Q: What surface of the target does this nanobody cover? The target is an AbiEi antitoxin C-terminal domain-containing protein from Mobiluncus.

Target sequence: MSGLDDLREIALDQHGFVTRGQAIAAGVTDADLSKMVSRDRIGRLVRGVYRVPGVAQTPWDAYHLPVLWTGETRACLSHETALEVWEVTESLPEVKHVTVGRGRRVRRSDGEGFVVHYQDLEPRERAWCQGLPVVVVSTALIQCVDYGVSTRVLKRAGELGLQRGLLTSTQHELFLSALAHRDGV

Starting nanobody: EVQLVESGGGVVQPGGSLRLSCAASGFTFSIYGMSWVRQAPGKGPEWVSAIEAGGTYTYYADSVKGRFTISRDNSKNTLYLQMNSLRPEDTALYYCAKDRVYSRGGVFEISSQGTLVTVSS

A model of the two together, with the target as the first chain:
Amino acid sequence: MSGLDDLREIALDQHGFVTRGQAIAAGVTDADLSKMVSRDRIGRLVRGVYRVPGVAQTPWDAYHLPVLWTGETRACLSHETALEVWEVTESLPEVKHVTVGRGRRVRRSDGEGFVVHYQDLEPRERAWCQGLPVVVVSTALIQCVDYGVSTRVLKRAGELGLQRGLLTSTQHELFLSALAHRDGV
Amino acid sequence: EVQLVESGGGVVQPGGSLRLSCAASGFTFSIYGMSWVRQAPGKGPEWVSAIEAGGTYTYYADSVKGRFTISRDNSKNTLYLQMNSLRPEDTALYYCAKDRVYSRGGVFEISSQGTLVTVSS
């Protein structure tokens, strides 16, 4: 079985992605990966993360990239990106947000379009949605208040979150209080 | 087609030892990292340990670190878990699974019956 066939097998189980670490562990060298990329057999999305063609695509595929790019086991999509994944916003900015722990340092220059945040998240603040690691809506809303996301976007997201049972009434009230404080109301 | 068959479970006293095996077929075992996952009665699945495809690097949950040892034999398509110093809280149904990008974060594909480990005095 060729190295490319091995990568295809792995990628079928992972939304079409393979990490450099997985490739190396399977016996595919950096030289092999470089050749596969130069010959358009696989795509290098960022350093250390590859897309293998032939796997069915979904609207959520691109959201894996900022998480995989950090290389952090506990990385979660966060801020407005989490609101996108929970489908409580119509705003779909190109910039994607990921949160890692405060003791971590993501030292990568090739993360254009990704914003890394450093925050220690409690287990109750983490969830899985659409197969993605993501912060819960209540955490995402507070993060977005602090980051400066527009009031209109956040009020709509809060309304949808409450309506769909993704927030309790108490969480929604705390969010509105934080937003009012930010806005000087 | 993909089959993972666990064995080696049983009843043991606290402080005892067991060695679990997982026989793999229907996929190219040697190119996948592998994990052990356990599910205690009435609880959700918990990641226990992982080993990369080449067998060089191993990883453990804090709750089992120092007591459990994961290993593999790629020539026999078999994954192992040596469990020492067993405690009542290790009581669970144990499964093996392919180790994927999110497995250690709590996402597992369990398609087997597992092997039951019971630790009781």

A: It covers an acidic helix bearing Asp6, Glu9 and Asp13, the adjoining Gln14, a small patch at Ala25 and Ala26, and a largely nonpolar area formed by His64, Val67, Leu68, Thr73, Trp128 and Pro133. Numbering is sequential along each chain, with no antibody scheme. All structures and binding outcomes here are computed predictions, not measurements. Each trial makes a replacement in the template, meaning the best design so far.

Q: The binder's Val101 rests against target Gln14 and Leu68, and its backbone hydrogen-bonds to Gln14. Is Val101 to Asn neutral for binding?

A: No, it is predicted to be very detrimental, with no reliable bound arrangement. A polar amide probably suits the leucine surface poorly.

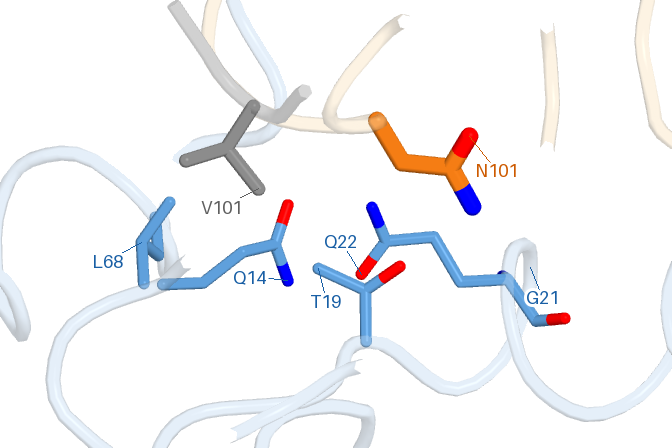
Val101 to Asn, with the old side chain gray, the new one orange, and target residues including Gln14 and Leu68 blue. In every panel, a dashed line is a polar contact in that particular model; only those that persist from model to model count as bonds in the text.

Q: Binder Tyr102 hydrogen-bonds to target His64 and nestles among His64, Val67, Leu68, Trp128 and Pro133. Does Tyr102 to Leu leave binding unchanged?

A: No, predicted binding drops sharply, and the nanobody's placement becomes uncertain. Leucine has neither the broad ring nor the hydroxyl, and likely cannot span this patch.

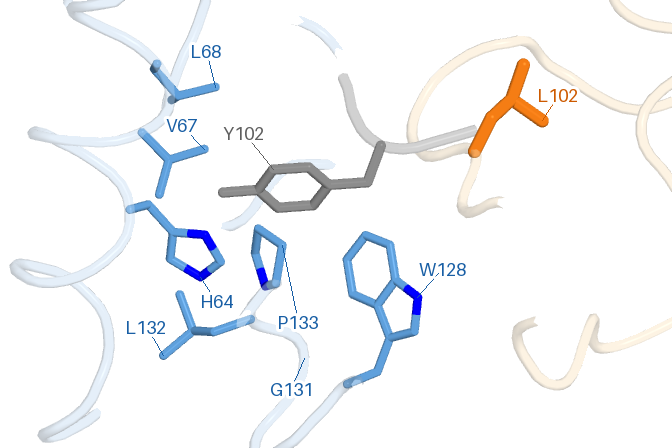
Tyr102 to Leu among target His64, Val67, Leu68, Trp128 and Pro133.

Q: Binder Arg104 lies against target Thr73. Does Arg104 to Tyr hurt or help?

A: It hurts badly in the prediction, which gives no convincing complex. The modest contact with Thr73 does not explain so large a loss.

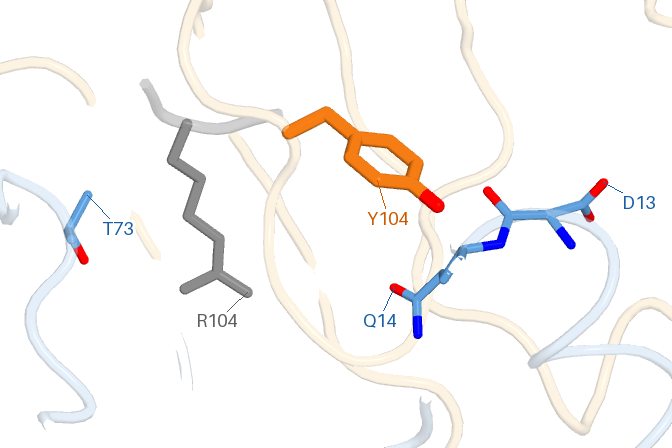
Arg104 to Tyr with target Asp13, Gln14 and Thr73.

Q: Binder Gly105 only grazes target Thr73 and Trp128. Give me a call on Gly105 to Met: keep, cut, or indifferent?

A: Indifferent; modelled binding is about flat, so glycine stays. Methionine settles against Thr73, Trp128 and Pro133, but the cost of ordering a flexible side chain may offset the added contact.

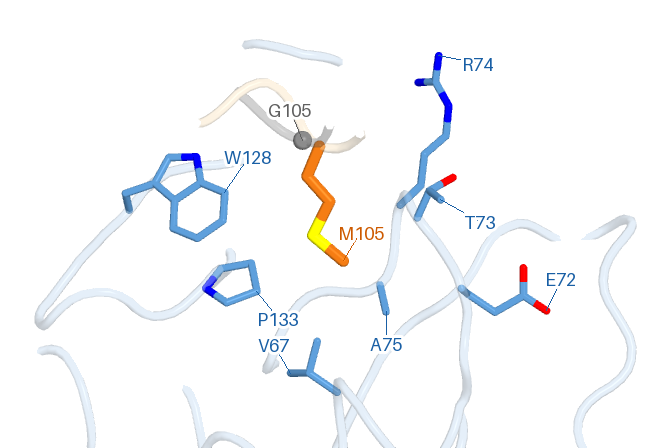
Gly105 to Met beside target Thr73, Trp128 and Pro133.

Q: Binder Glu52 touches target Ala25. In what direction, if any, does Glu52 to Trp move binding?

A: Steeply downward, as computed, leaving no dependable placement. The indole may be too bulky, though losing the carboxylate could matter as much.

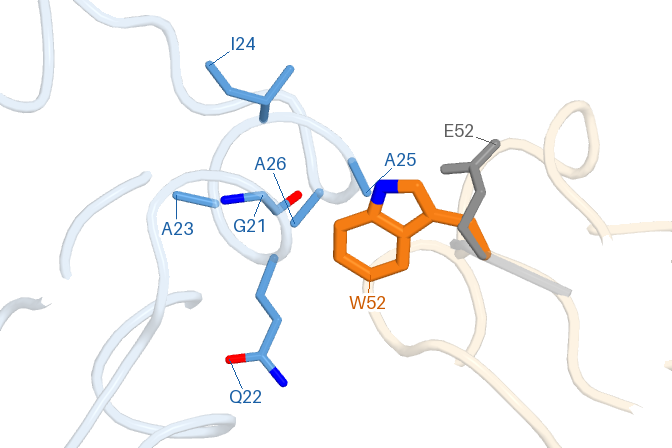
Glu52 to Trp near target Gln22, Ala25 and Ala26.

Q: Binder Ser30 has no lasting contact with the target. Does Ser30 to Arg improve binding, or is it a liability?

A: It improves predicted binding, and Arg30 joins the template. It forms a salt bridge with target Asp6, so the gain probably comes from a positive side chain long enough to reach the acidic helix.

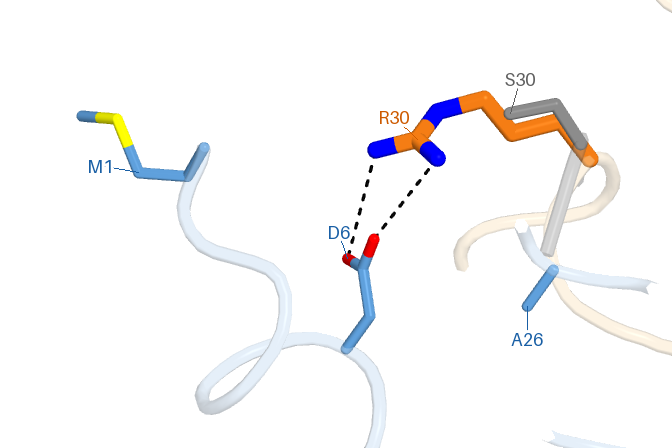
Ser30 to Arg with target Met1, Asp6 and Ala26.

Q: With that arginine paired to target Asp6, is Arg30 to His a neutral change?

A: No, it is expected to be detrimental, so arginine stays. Histidine holds no steady contact with the target, presumably because it is shorter and mostly uncharged.

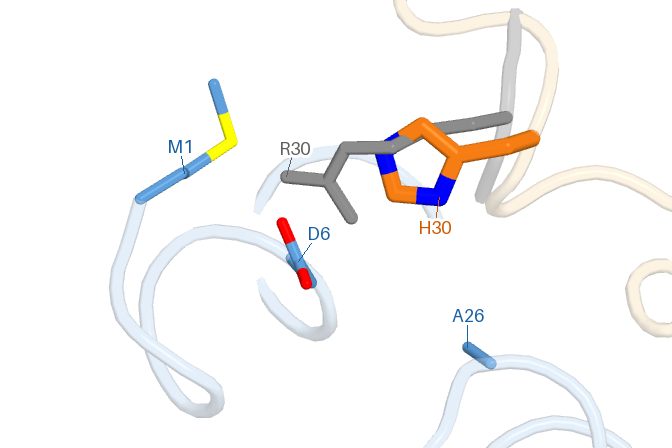
Arg30 to His with target Met1, Asp6 and Ala26.

Q: Back at binder Glu52, against target Ala25, does Glu52 to Leu leave binding unchanged?

A: No, computed binding falls a long way, again without a credible complex. Leucine is much smaller than tryptophan, so bulk alone cannot explain both losses. Glutamate's charge or polarity may matter, though the alanine contact does not show why.

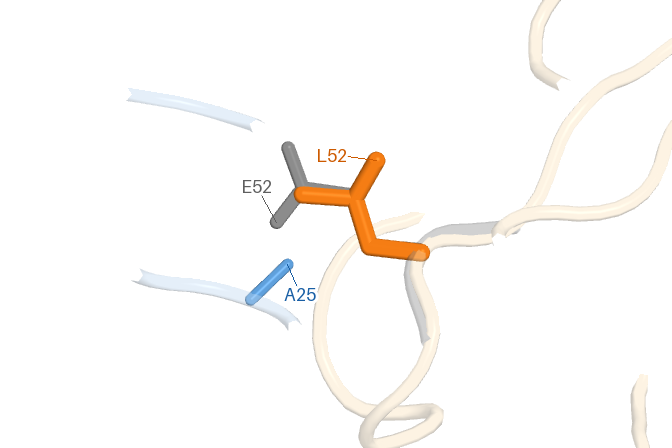
Glu52 to Leu beside target Ala25.

Q: Binder Val107 leans on target Trp128. Say whether Val107 to Leu hurts or helps.

A: It helps predicted binding, and Leu107 joins Arg30 in the template. The partner is still Trp128, and the longer nonpolar side chain plausibly fits the indole better.

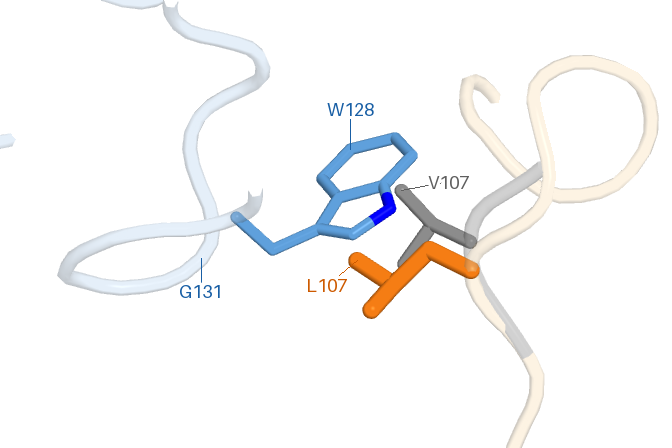
Val107 to Leu with target Trp128 and Gly131.

Q: Binder Tyr102 has its ring in the nonpolar patch and a hydrogen bond to target His64. Tyr102 to Phe: keep, cut, or indifferent?

A: Cut; modelled binding worsens. Phenylalanine retains target Val67, Trp128 and Pro133 but loses His64 and Leu68, while binder Val101 loses its hydrogen bond and packing with target Gln14. The hydroxyl seems to position this stretch of loop, and the heavier loss with leucine suggests the ring contributes too.

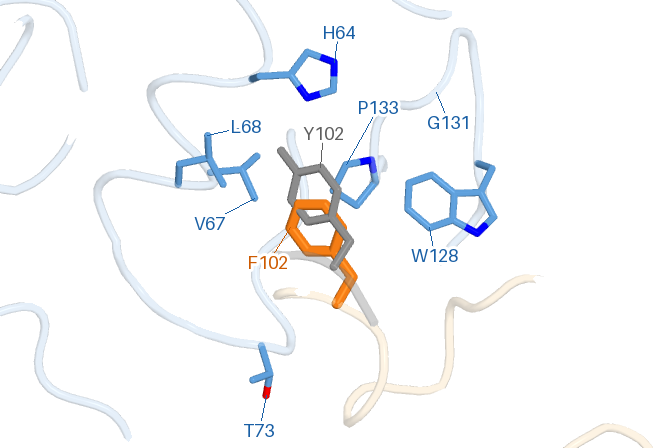
Tyr102 to Phe among target His64, Val67, Leu68, Trp128 and Pro133.

Q: Binder Thr56 makes no consistent target contact. Which way, if any, does Thr56 to Gln move binding?

A: Predicted binding stays about where it is, and the template keeps threonine. Glutamine finds no steady partner either, which likely explains the indifference.

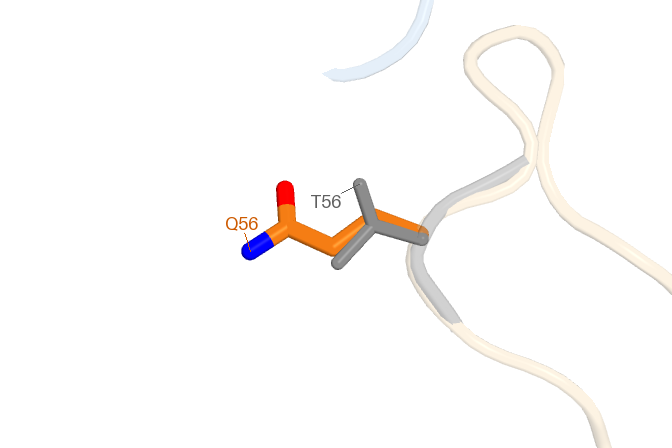
Thr56 to Gln, with no target residue close enough to draw.

Q: Binder Tyr57 also lacks a regular partner on the target. Is Tyr57 to Asn an improvement or a liability?

A: Neither; it is computed to be roughly neutral and is not carried forward. Asparagine does not engage the target, so this position appears to contribute little.

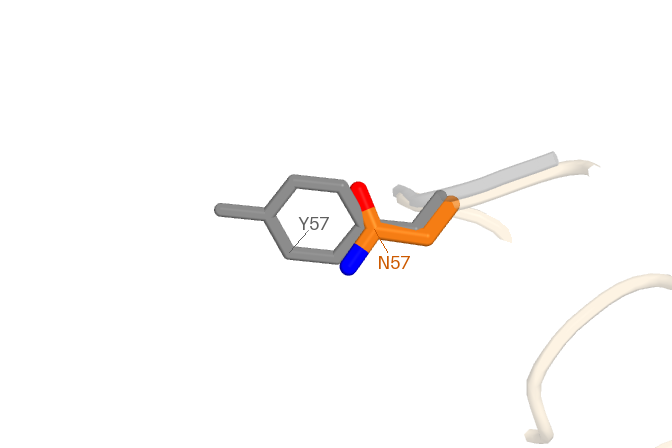
Tyr57 to Asn, with no target residue near enough to show.

Q: Binder Ile31 sits against target Asp6, Glu9, Ile10 and Ala26. Is Ile31 to Lys neutral for binding?

A: No, it is predicted to be severely detrimental, and no trustworthy complex emerges. Despite the nearby acids, this spot probably needs a compact nonpolar group against Ile10 and Ala26, where a charge would be costly to bury.

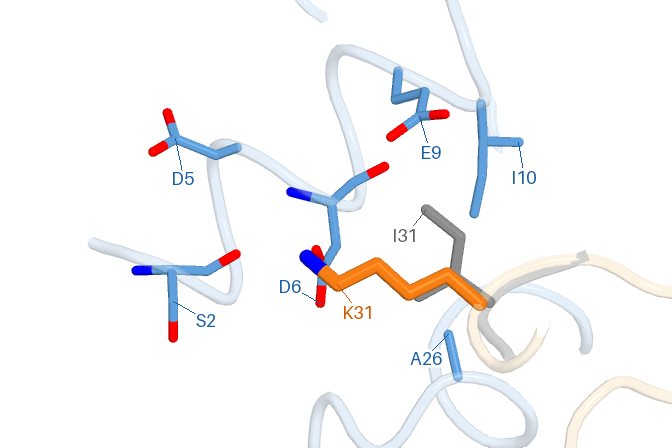
Ile31 to Lys with target Asp6, Glu9, Ile10 and Ala26.

Q: Binder Thr28 hydrogen-bonds to target Glu9 through both backbone and side chain. Does Thr28 to His leave binding unchanged?

A: No, expected binding goes down. Histidine touches Glu9 and hydrogen-bonds to it, but the backbone bond is gone. The smaller threonine likely lets backbone and hydroxyl hold the glutamate together.

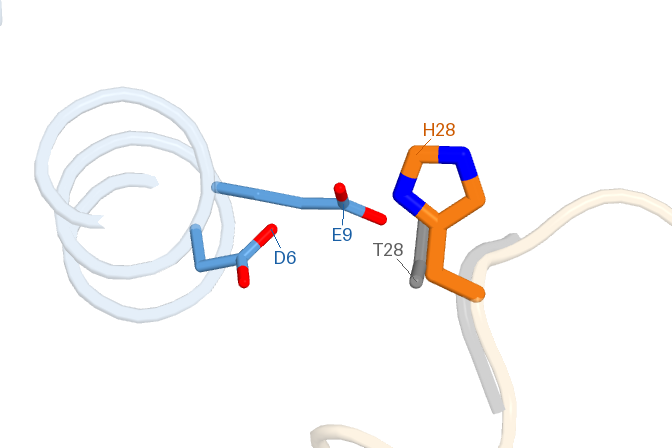
Thr28 to His beside target Asp6 and Glu9.

Q: Binder Gly106 just brushes target Trp128. Does Gly106 to Phe help or hurt?

A: It hurts modelled binding. The ring lies against target Arg74 and Arg126, but those contacts may not repay the loss of glycine's backbone freedom in the loop.

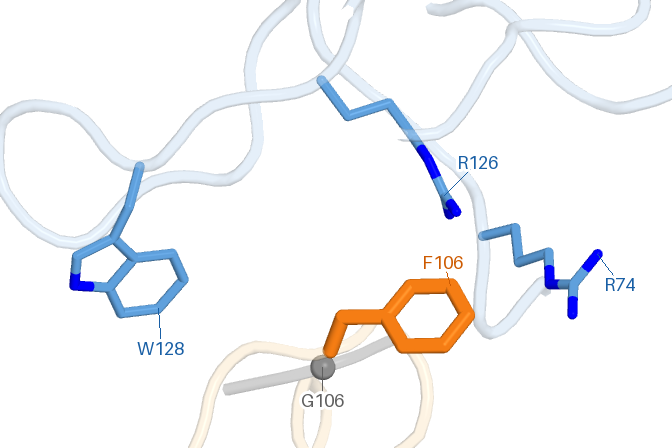
Gly106 to Phe with target Arg74, Arg126 and Trp128.

Q: Binder Asp99 makes only glancing contact with target Gln22. What is the call on Asp99 to Tyr: keep, cut, or indifferent?

A: Cut; predicted binding worsens. Tyrosine reaches target Thr73, so the contacts offer no clear cause. Aspartate might help shape the binder's own loop.

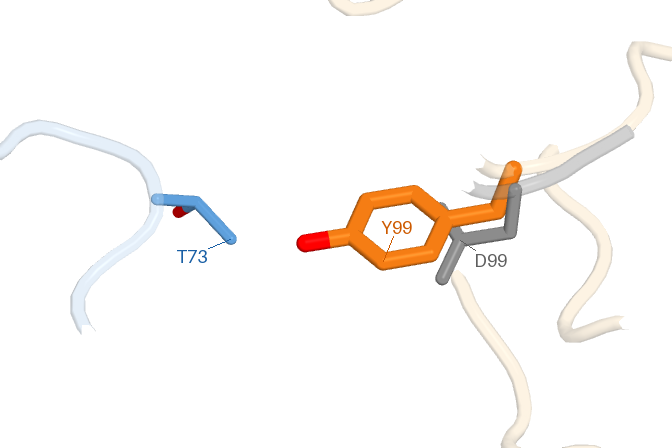
Asp99 to Tyr beside target Thr73.

Q: Binder Ile31 still fits among target Asp6, Glu9, Ile10 and Ala26. In what direction, if any, does Ile31 to Tyr move binding?

A: Far downward in the prediction, with no well-defined bound position. Taken with lysine, this suggests a snug site that accepts neither a long charged chain nor a large ring.

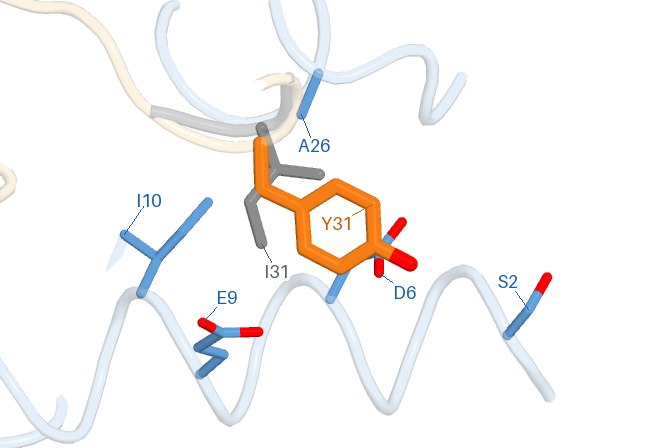
Ile31 to Tyr with target Asp6, Glu9, Ile10 and Ala26.

Q: Which design comes out best overall?

A: The template carrying Ser30 to Arg and Val107 to Leu: EVQLVESGGGVVQPGGSLRLSCAASGFTFRIYGMSWVRQAPGKGPEWVSAIEAGGTYTYYADSVKGRFTISRDNSKNTLYLQMNSLRPEDTALYYCAKDRVYSRGGLFEISSQGTLVTVSS

Its predicted binding is far better than the starting design's, though confidence in the interface is only moderate. It also shows a hydrogen bond between the backbones of binder Gly54 and target Ala25, which cannot be assigned to either replacement.

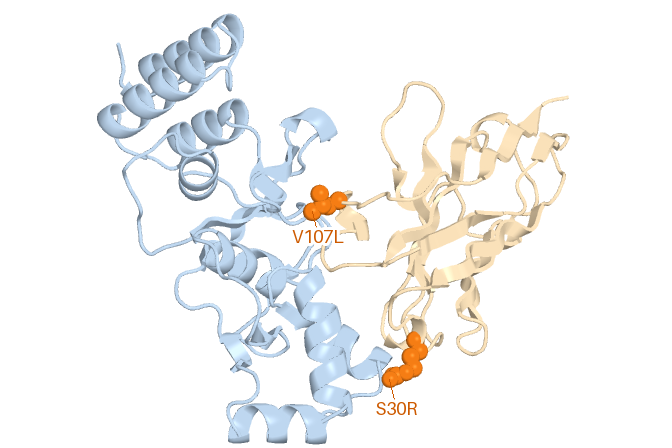
The whole final complex, with the target pale blue, the binder pale orange, and the side chains of Arg30 and Leu107 as orange spheres.

Q: What does this target want from a binder?

A: Along the acidic helix, the predictions favor well-placed positive charges and hydrogen-bond donors. Binder Arg30 pairs with target Asp6, binder Lys98 and Arg100 pair with target Asp13, and binder Thr28 and Tyr32 hydrogen-bond to the same helix. In their midst, position 31 does best with a compact nonpolar isoleucine.

Across the nonpolar patch, they favor valine at binder position 101, tyrosine with both ring and hydroxyl at 102, and leucine at 107 against target Trp128. They also favor retaining the binder's Glu52, Asp99 and Arg104, for reasons the contacts leave unclear, while positions 56, 57 and 105 tolerate the replacements tried.

On the binder, they argue against histidine at 28 or 30, charge or bulk at 31, a polar amide at 101, and a large ring at 99 or 106, even where it adds contact.